Redesigning a minibinder for the anti-sigma-B factor antagonist

The target was the anti-sigma-B factor antagonist from Staphylococcus aureus.

Target sequence: MNLNIETTTQDKFYEVKVGGELDVYTVPELEEVLTPMRQDGTRDIYVNLENVSYMDSTGLGLFVGTLKALNQNDKELYILGVSDRIGRLFEITGLKDLMHVNEGTEVE

Starting binder sequence: SAEELVKFLKDALEQAKKSGIYSEIILTILENVVKKAEELAENDEMDEEVQKKLRAFFKIIIESFQ

Structure prediction before any mutation:
């Protein structure tokens, strides 16, 4: 049970493209990638979930931790490619008020 | 029930505030969860699956962050 994770470093942001299922078994793999990015204070982070077929509250918790670290450095978290089903999780938890879900339709 | 969950989350939020250990952004997240839970319960949109997801998320935030 592994994720496919692709990272790109741009001048103004990190891009992280994720494929697979985000749950308690796979979140540690993505957290290991995101931790240095969210702590270095240099860039916004764009996480593309278009190839994520499943996500639960453990996955949301990872994005809360990422948002918290970015917030300390006045950086922003963008979540792209969110399906209606996964988008429902962001909606019912109120996280759409705090992070950019399906905003910035284009990563430059 | 939906009503019982909303009461539980409100009580837990108040305890989180009293503890003094949580950052402003974490408290804002917890407040937003309670607000959404109230809205969902009022609109009769809080079935068992939604309740389970809200409990799991709230618990993760309380236990994992400051």
């Amino acid at each position: 049970m592994n994720l496919n994770i692709e990272t790109t470093t741009q001048d103004k942001f990190y891009e992280v493209k994720v494929g697979g299922e985000l749950d308690v078994y796979t979140v540690p793999e993505l957290e290991e990638v995101l931790t240095p990015m969210r702590q270095d204070g240099t860039r916004d982070i764009y996480v593309n979930l278009e190839n994520v077929s499943y996500m639960d509250s453990t996955g949301l918790g990872l994005f809360v931790g990422t948002l918290k670290a970015l917030n300390q450095n006045d950086k922003e978290l963008y979540i792209l490619g969110v399906s209606d089903r996964i988008g429902r999780l962001f909606e019912i938890t109120g996280l759409k008020d705090l992070m950019h879900v399906n905003e910035g339709t284009e990563v430059e | 029930s939906a009503e019982e969950l909303v009461k539980f989350l409100k009580d837990a939020l108040e305890q989180a505030k009293k503890s003094g250990i949580y950052s402003e952004i974490i408290l804002t997240i917890l407040e937003n969860v309670v607000k959404k839970a109230e809205e969902l319960a009022e609109n009769d949109e809080m079935d068992e699956e939604v309740q389970k997801k809200l409990r799991a998320f709230f618990k993760i935030i309380i236990e994992s962050f400051q």

Every structure and outcome here reflects a computer's prediction of the interface, and none was measured at the bench.

Design 1. The predicted interaction between the target and the T28V/N32H/F57N variant suffered badly, and no reliable binding arrangement emerged. The binder's Phe57, in helix 3, had rested against target Leu60, Val64, Thr93 and Leu95. A small, polar asparagine probably covered that greasy patch poorly, though the other two swaps may have contributed.

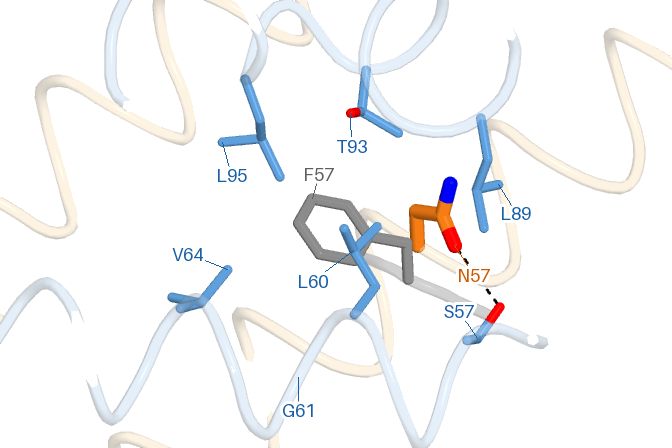
The F57N swap, with the old side chain in gray, the new in orange and target residues including Leu60, Val64 and Leu95 in blue. In every panel, a dashed line is a polar contact in that particular model; only those that persist from model to model count as bonds in the text.

Design 2. The N32Q/F65W variant was expected to bind about as well as the best design so far, still the starting sequence. The binder's Gln32 hydrogen-bonded to target Asp97, and its Trp65 to the backbone of target Gly61. Losses elsewhere, including a hydrogen bond to target Lys68, may have offset these gains. Neither swap was kept.

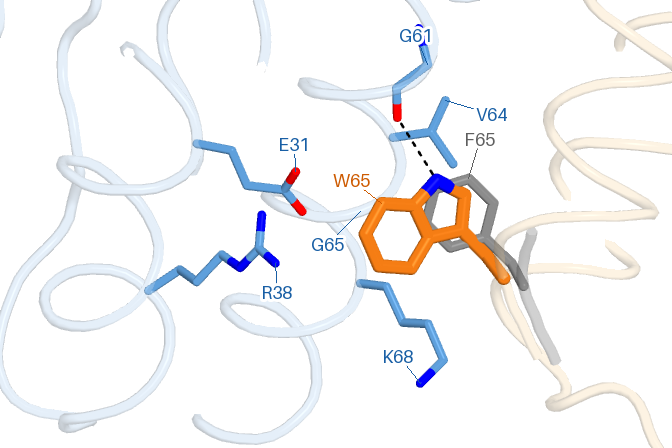
F65W beside target Gly61, Val64, Gly65 and Lys68.

Design 3. Making K53L/I61K/Q66D left the best design so far as much the better predicted binder, and the variant could not be placed with confidence. The binder's Ile61 had touched target Val64, so lysine there plausibly brought a charge onto a nonpolar surface. Its Lys53, which had lain along target Leu89 and Ile92, was replaced too, leaving the cause unresolved.

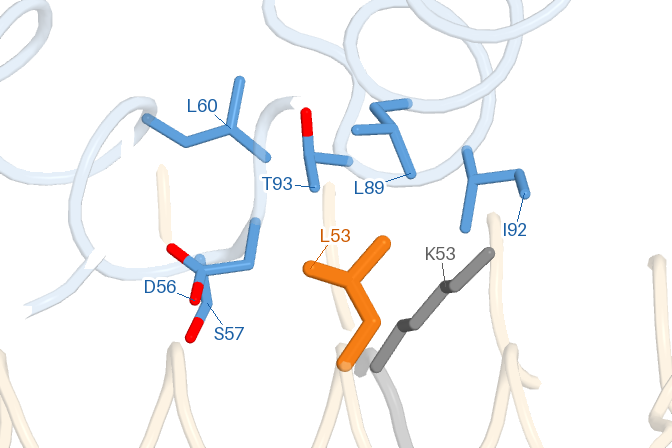
K53L with target Ser57, Leu89 and Ile92.

Design 4. The I29M/K36F/L40S variant showed far poorer predicted binding, with no dependable model of the complex. In binder helix 2, Ile29 had met target Val64, Leu95 and Leu98, while the binder's Lys36 had paired with target Glu91 and its Leu40 had touched target Ile92. Altering all three probably disrupted the fit along that helix.

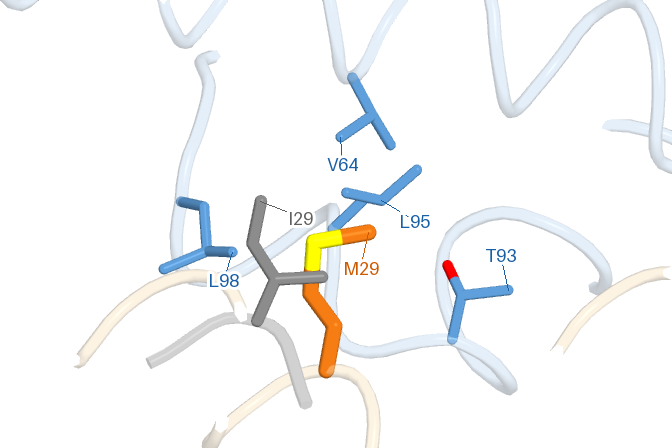
I29M among target Val64, Thr93, Leu95 and Leu98.

Design 5. With I25S/I60K/F65L, predicted binding weakened sharply and the binder's position became uncertain. Its Ile25 had leaned on target Leu67, Lys68 and Asn71, its Ile60 on target Ser57, and its Phe65 on target Val64 and Gly65. Each replacement was smaller or more polar, so lost hydrophobic coverage was a reasonable suspect.

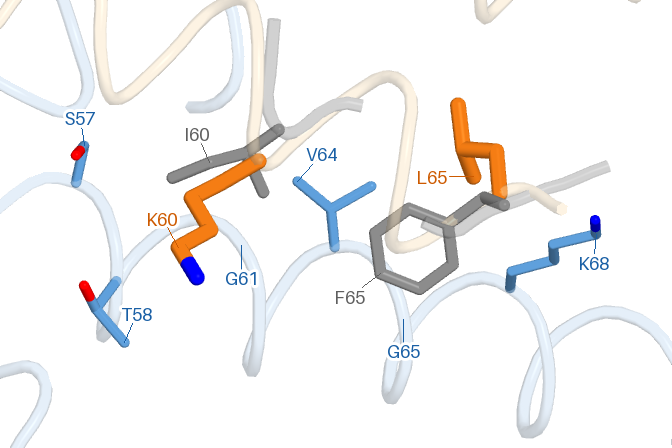
F65L and I60K near target Ser57, Val64 and Gly65.

Design 6. The modelled interaction between the target and the I26V/N32D/V50D variant suffered. The binder's Asp50 gained a salt bridge to target Arg88, and its Val26 still reached target Lys68. However, binder Thr28 and Ile29 both came away from target Leu98. That loss, or the new negative charge at binder position 32, may have outweighed the salt bridge.

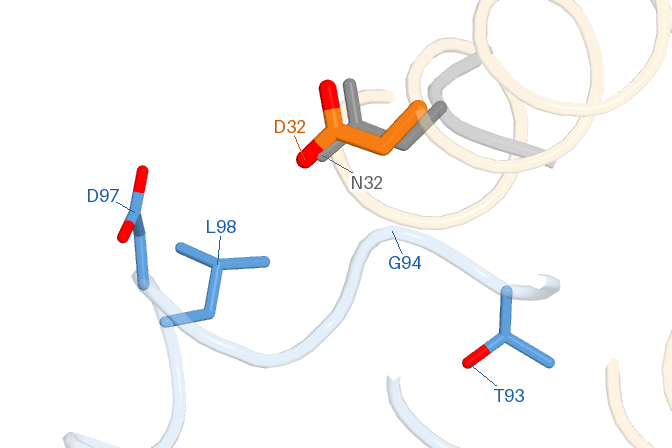
N32D with target Thr93, Gly94, Asp97 and Leu98.

Design 7. The I25Q/I29M variant was predicted to bind far less avidly than the best design so far. The binder's Gln25 hydrogen-bonded to target Asn71 but gave up target Leu67, and its Met29 kept target Val64 and Leu98 but missed Leu95. A polar bond seemed poor compensation for nonpolar packing, although neither swap was tried alone.

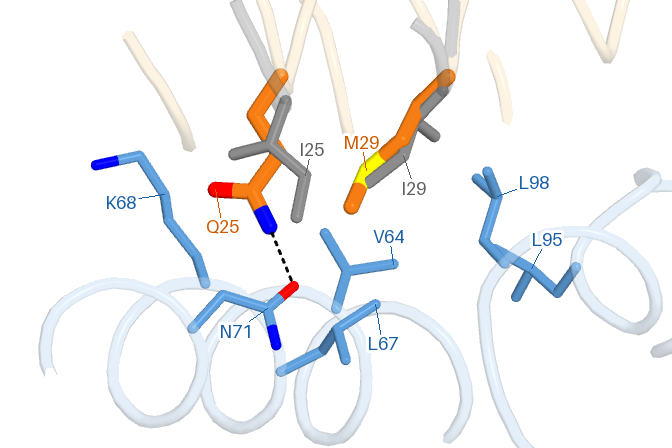
I29M and I25Q facing target Val64, Leu67, Asn71 and Leu98.

Design 8. Introducing I25Q/F57Y/F65T left the best design so far well ahead in predicted binding, and the variant found no convincing seat on the target. All three swaps made hydrophobic contact residues more polar. Even tyrosine adds a hydroxyl, which could be costly to bury beside target Leu60 and Leu95 without a hydrogen-bond partner.

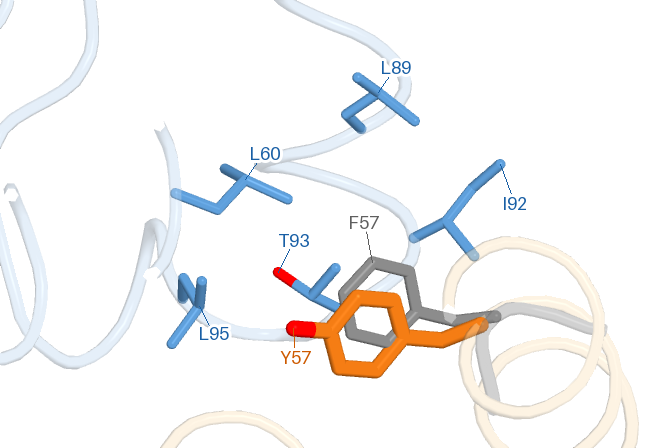
F57Y near target Leu60, Thr93 and Leu95, with the old binder laid onto the new pose.

Design 9. The L40F/F57T variant showed what was probably poorer binding in the prediction. The binder's Phe40 still touched target Ile92. Its Thr57 hydrogen-bonded to target Ser57 and kept target Leu60 and Thr93, but no longer reached Val64 or Leu95. Threonine appeared too short to span the patch that the ring had covered.

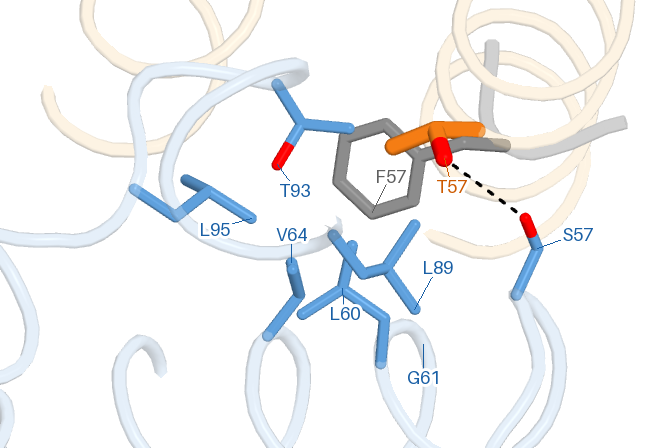
F57T among target Ser57, Leu60, Val64, Thr93 and Leu95.

Design 10. With N32D/K36N, computed binding weakened. The binder's Asp32 sat close to target Asp97, where like charges would be expected to repel. Its Asn36 hydrogen-bonded to the backbone of target Glu91, but lacked the lysine's salt bridge and its packing against target Glu91, Ile92 and Gly94. Either swap could have been responsible.

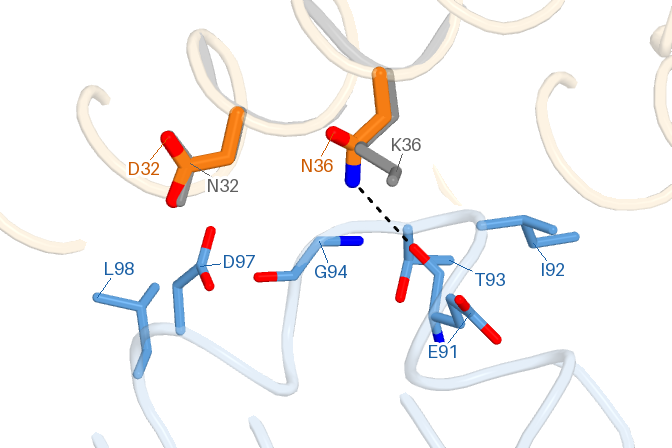
K36N and N32D beside target Glu91, Ile92, Gly94 and Asp97.

Design 11. The predicted interaction between the target and the N32R/K36G/I60Y variant suffered. The binder's Arg32 settled against target Gly94 and Leu98, and its Tyr60 met target Gly61 in place of Ser57. Binder Gly36, however, made no lasting contact. Glycine has no side chain and tends to loosen helices, which may have contributed.

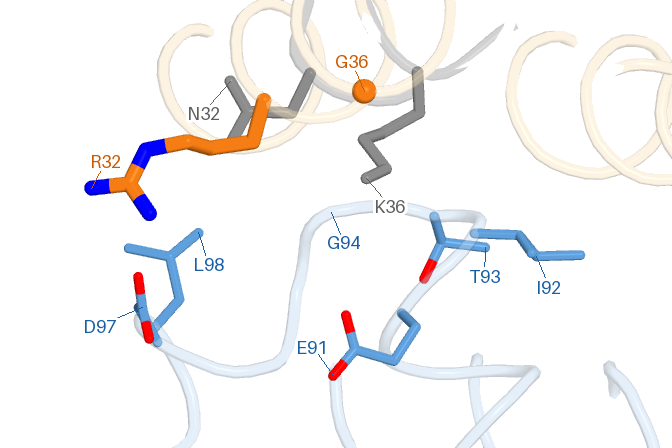
N32R and K36G with target Glu91, Ile92, Gly94 and Leu98.

Design 12. The I25Y/K36S/F57Y variant was expected to bind much less avidly than the best design so far, and its placement was unreliable. Serine probably could not match the binder lysine's reach to target Glu91 and Ile92, and binder position 57 again carried a hydroxyl. Without trustworthy new contacts, these remained guesses.

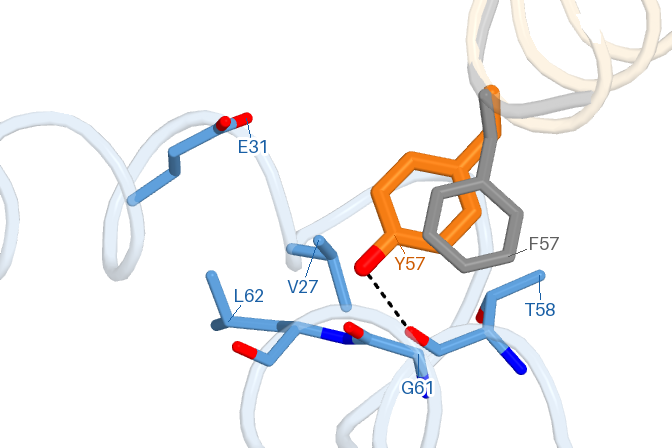
F57Y near target Val27, Glu31 and Leu62, with the old binder superimposed on the new pose.

Design 13. Making V50E/I61V/F65N roughly matched the best design so far in predicted binding. The binder's Glu50 formed a salt bridge with target Arg88, and its Val61 still touched target Val64. Its Asn65 traded packing on target Val64 and Gly65 for a backbone hydrogen bond to target Lys68. The ring seemed dispensable in this combination, but the swaps were not kept.

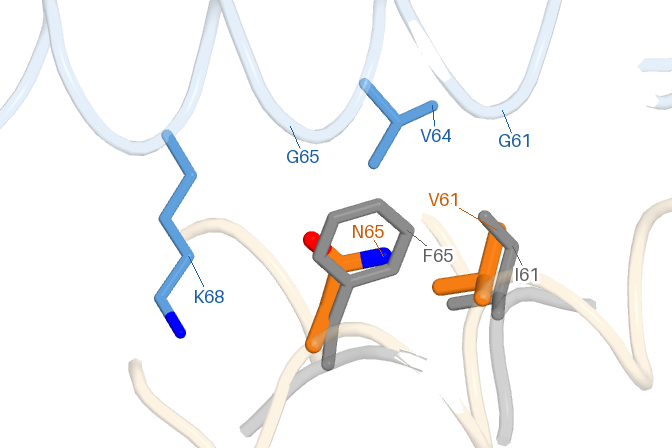
F65N and I61V next to target Val64, Gly65 and Lys68.

Design 14. The I25F/T28K/I60H variant showed better predicted binding and became the best design so far. The binder's Phe25 lay against target Leu67 and Lys68, its Lys28 against target Leu98, and its His60 against target Ser57. The old residues had touched these too, so the contacts did not explain the gain. Larger side chains may simply have fitted the same surfaces more fully.

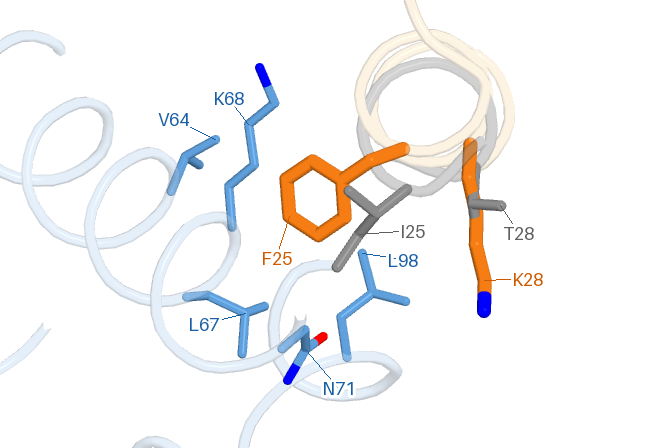
I25F and T28K with target Leu67, Lys68 and Leu98.

Design 15. With I29V/V33A, modelled binding improved, and both swaps were carried forward. The binder's Val29 retained target Val64 and Leu98, while its Ala33 only grazed target Thr93, as valine had. Binder Ile26 regained target Lys68, and binder Val50 closed on target Ile92. Trimming the two side chains perhaps let the helices sit more snugly.

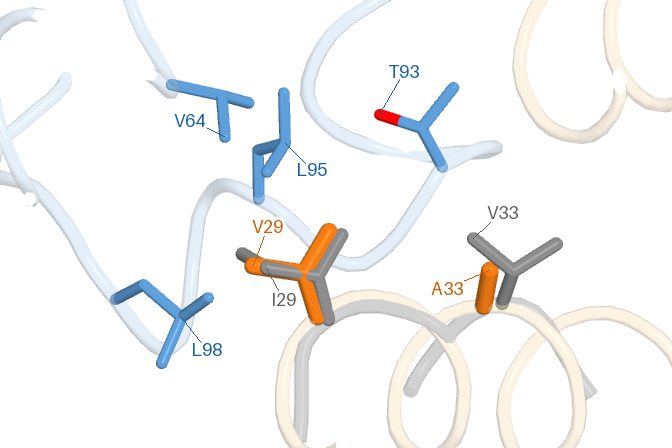
I29V and V33A facing target Val64, Thr93, Leu95 and Leu98.

Design 16. The computed interaction between the target and the F25Q/L40V/K53I variant suffered heavily. The binder's Gln25 hydrogen-bonded to target Asn71 and the backbone of target Leu67, but lost the ring's packing on that leucine. Its Val40 fell short of target Ile92, while its Ile53 kept target Leu89 and Ile92. As in design 7, hydrogen bonds apparently failed to replace hydrophobic contact.

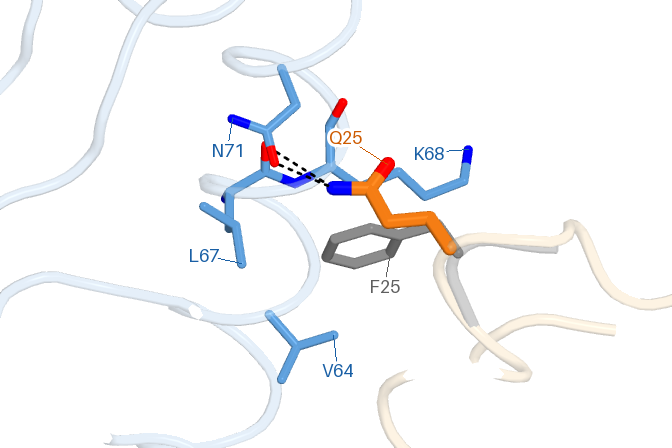
F25Q beside target Leu67, Lys68 and Asn71.

Design 17. The S23Q/F25Y/F57N variant was predicted to bind far less avidly than the best design so far, and it yielded no credible complex. The binder's Ser23 had only brushed target Lys68, whereas its Phe57 had covered the patch around target Leu60 and Leu95. Losing that ring was a likely cause, though the tyrosine facing target Leu67 could also have mattered.

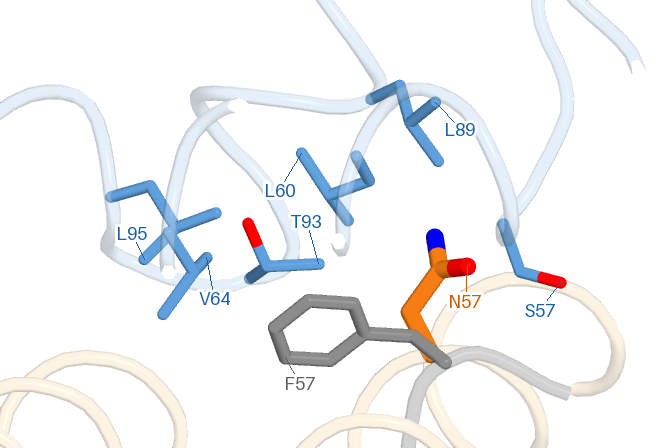
F57N among target Leu60, Val64, Thr93 and Leu95.

Design 18. Once S23D/N32T/L54I went in, the best design so far was slightly outperformed in predicted binding, and all three swaps were kept. Each firmed up a glancing contact: the binder's loop residue Asp23 formed a salt bridge with target Lys68, its Thr32 met target Gly94 and Leu98, and its Ile54 met target Ile92. Binder Lys36 lost its salt bridge to target Glu91, possibly limiting the gain.

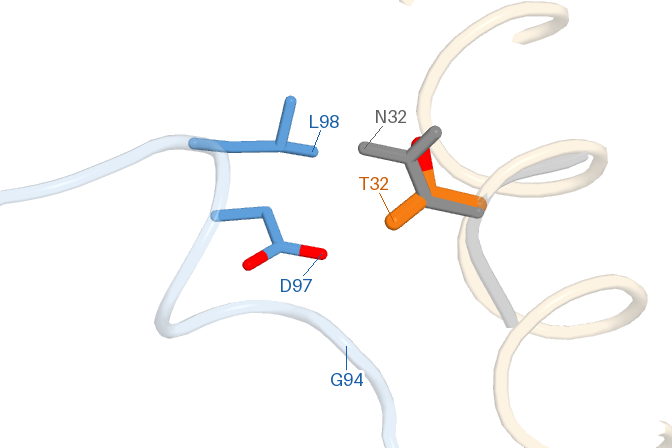
N32T with target Gly94, Asp97 and Leu98.

Design 19. The F25N/F57N/I61F variant showed much poorer predicted binding, with no well-defined position on the target. Asparagines replaced the binder rings that had covered target Leu67 and the patch around target Leu60. A new ring at binder position 61, formerly against target Val64, did not rescue the design and may have added crowding.

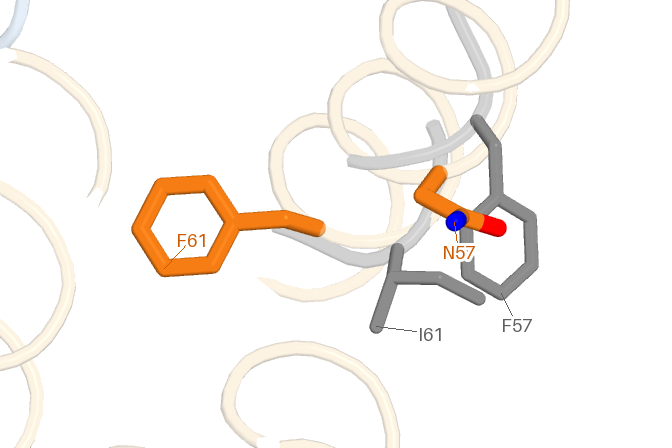
F57N and I61F, with the old binder laid onto the new pose and no target residue near enough to draw.

The best design overall was design 18, which combined I25F/T28K/I60H, I29V/V33A and S23D/N32T/L54I. It was predicted to bind far better than the starting sequence, and its interface was modelled with confidence.

Final binder sequence: SAEELVKFLKDALEQAKKSGIYDEFILKVLETAVKKAEELAENDEMDEEVQKKIRAFFKHIIESFQ

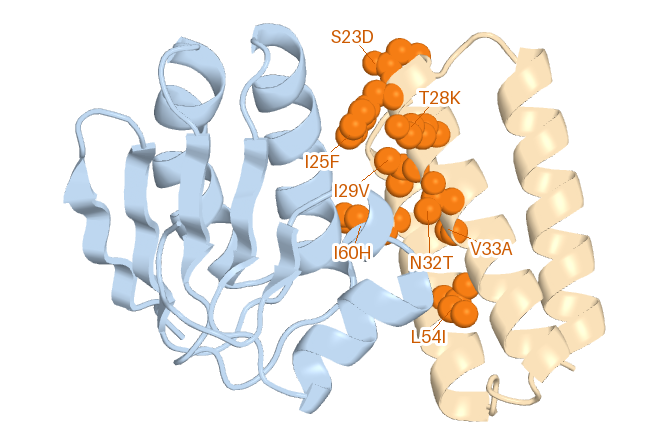
The whole final complex, with the target in pale blue, the binder in pale orange and side chains that differ from the start as orange spheres.

The predictions favored a largely hydrophobic face on binder helices 2 and 3. Its apparent anchors were the binder's Phe57, over target Leu60, Val64, Thr93 and Leu95, and its Phe25, against target Leu67 and Lys68. Compact binder residues, Val29 and Ala33, did well together between them. The binder's Leu40, Val50 and Ile54, with the long chains of its Lys36 and Lys53, surrounded target Ile92, while its Ile61 and Phe65 covered target Val64.

Around that core, the favored binder placed polar side chains: Asp23 opposite target Lys68, Lys28 and Thr32 on target Leu98, and His60 on target Ser57 and Thr58. Because swaps always came in groups, each individual preference remained an inference. With that caution, the predictions argued against polar replacements at binder position 57, small or amide side chains at 25, short ones at 36, and aspartate at 32 near target Asp97. Above all, they favored keeping the nonpolar surface covered, with hydrogen bonds and salt bridges added around it.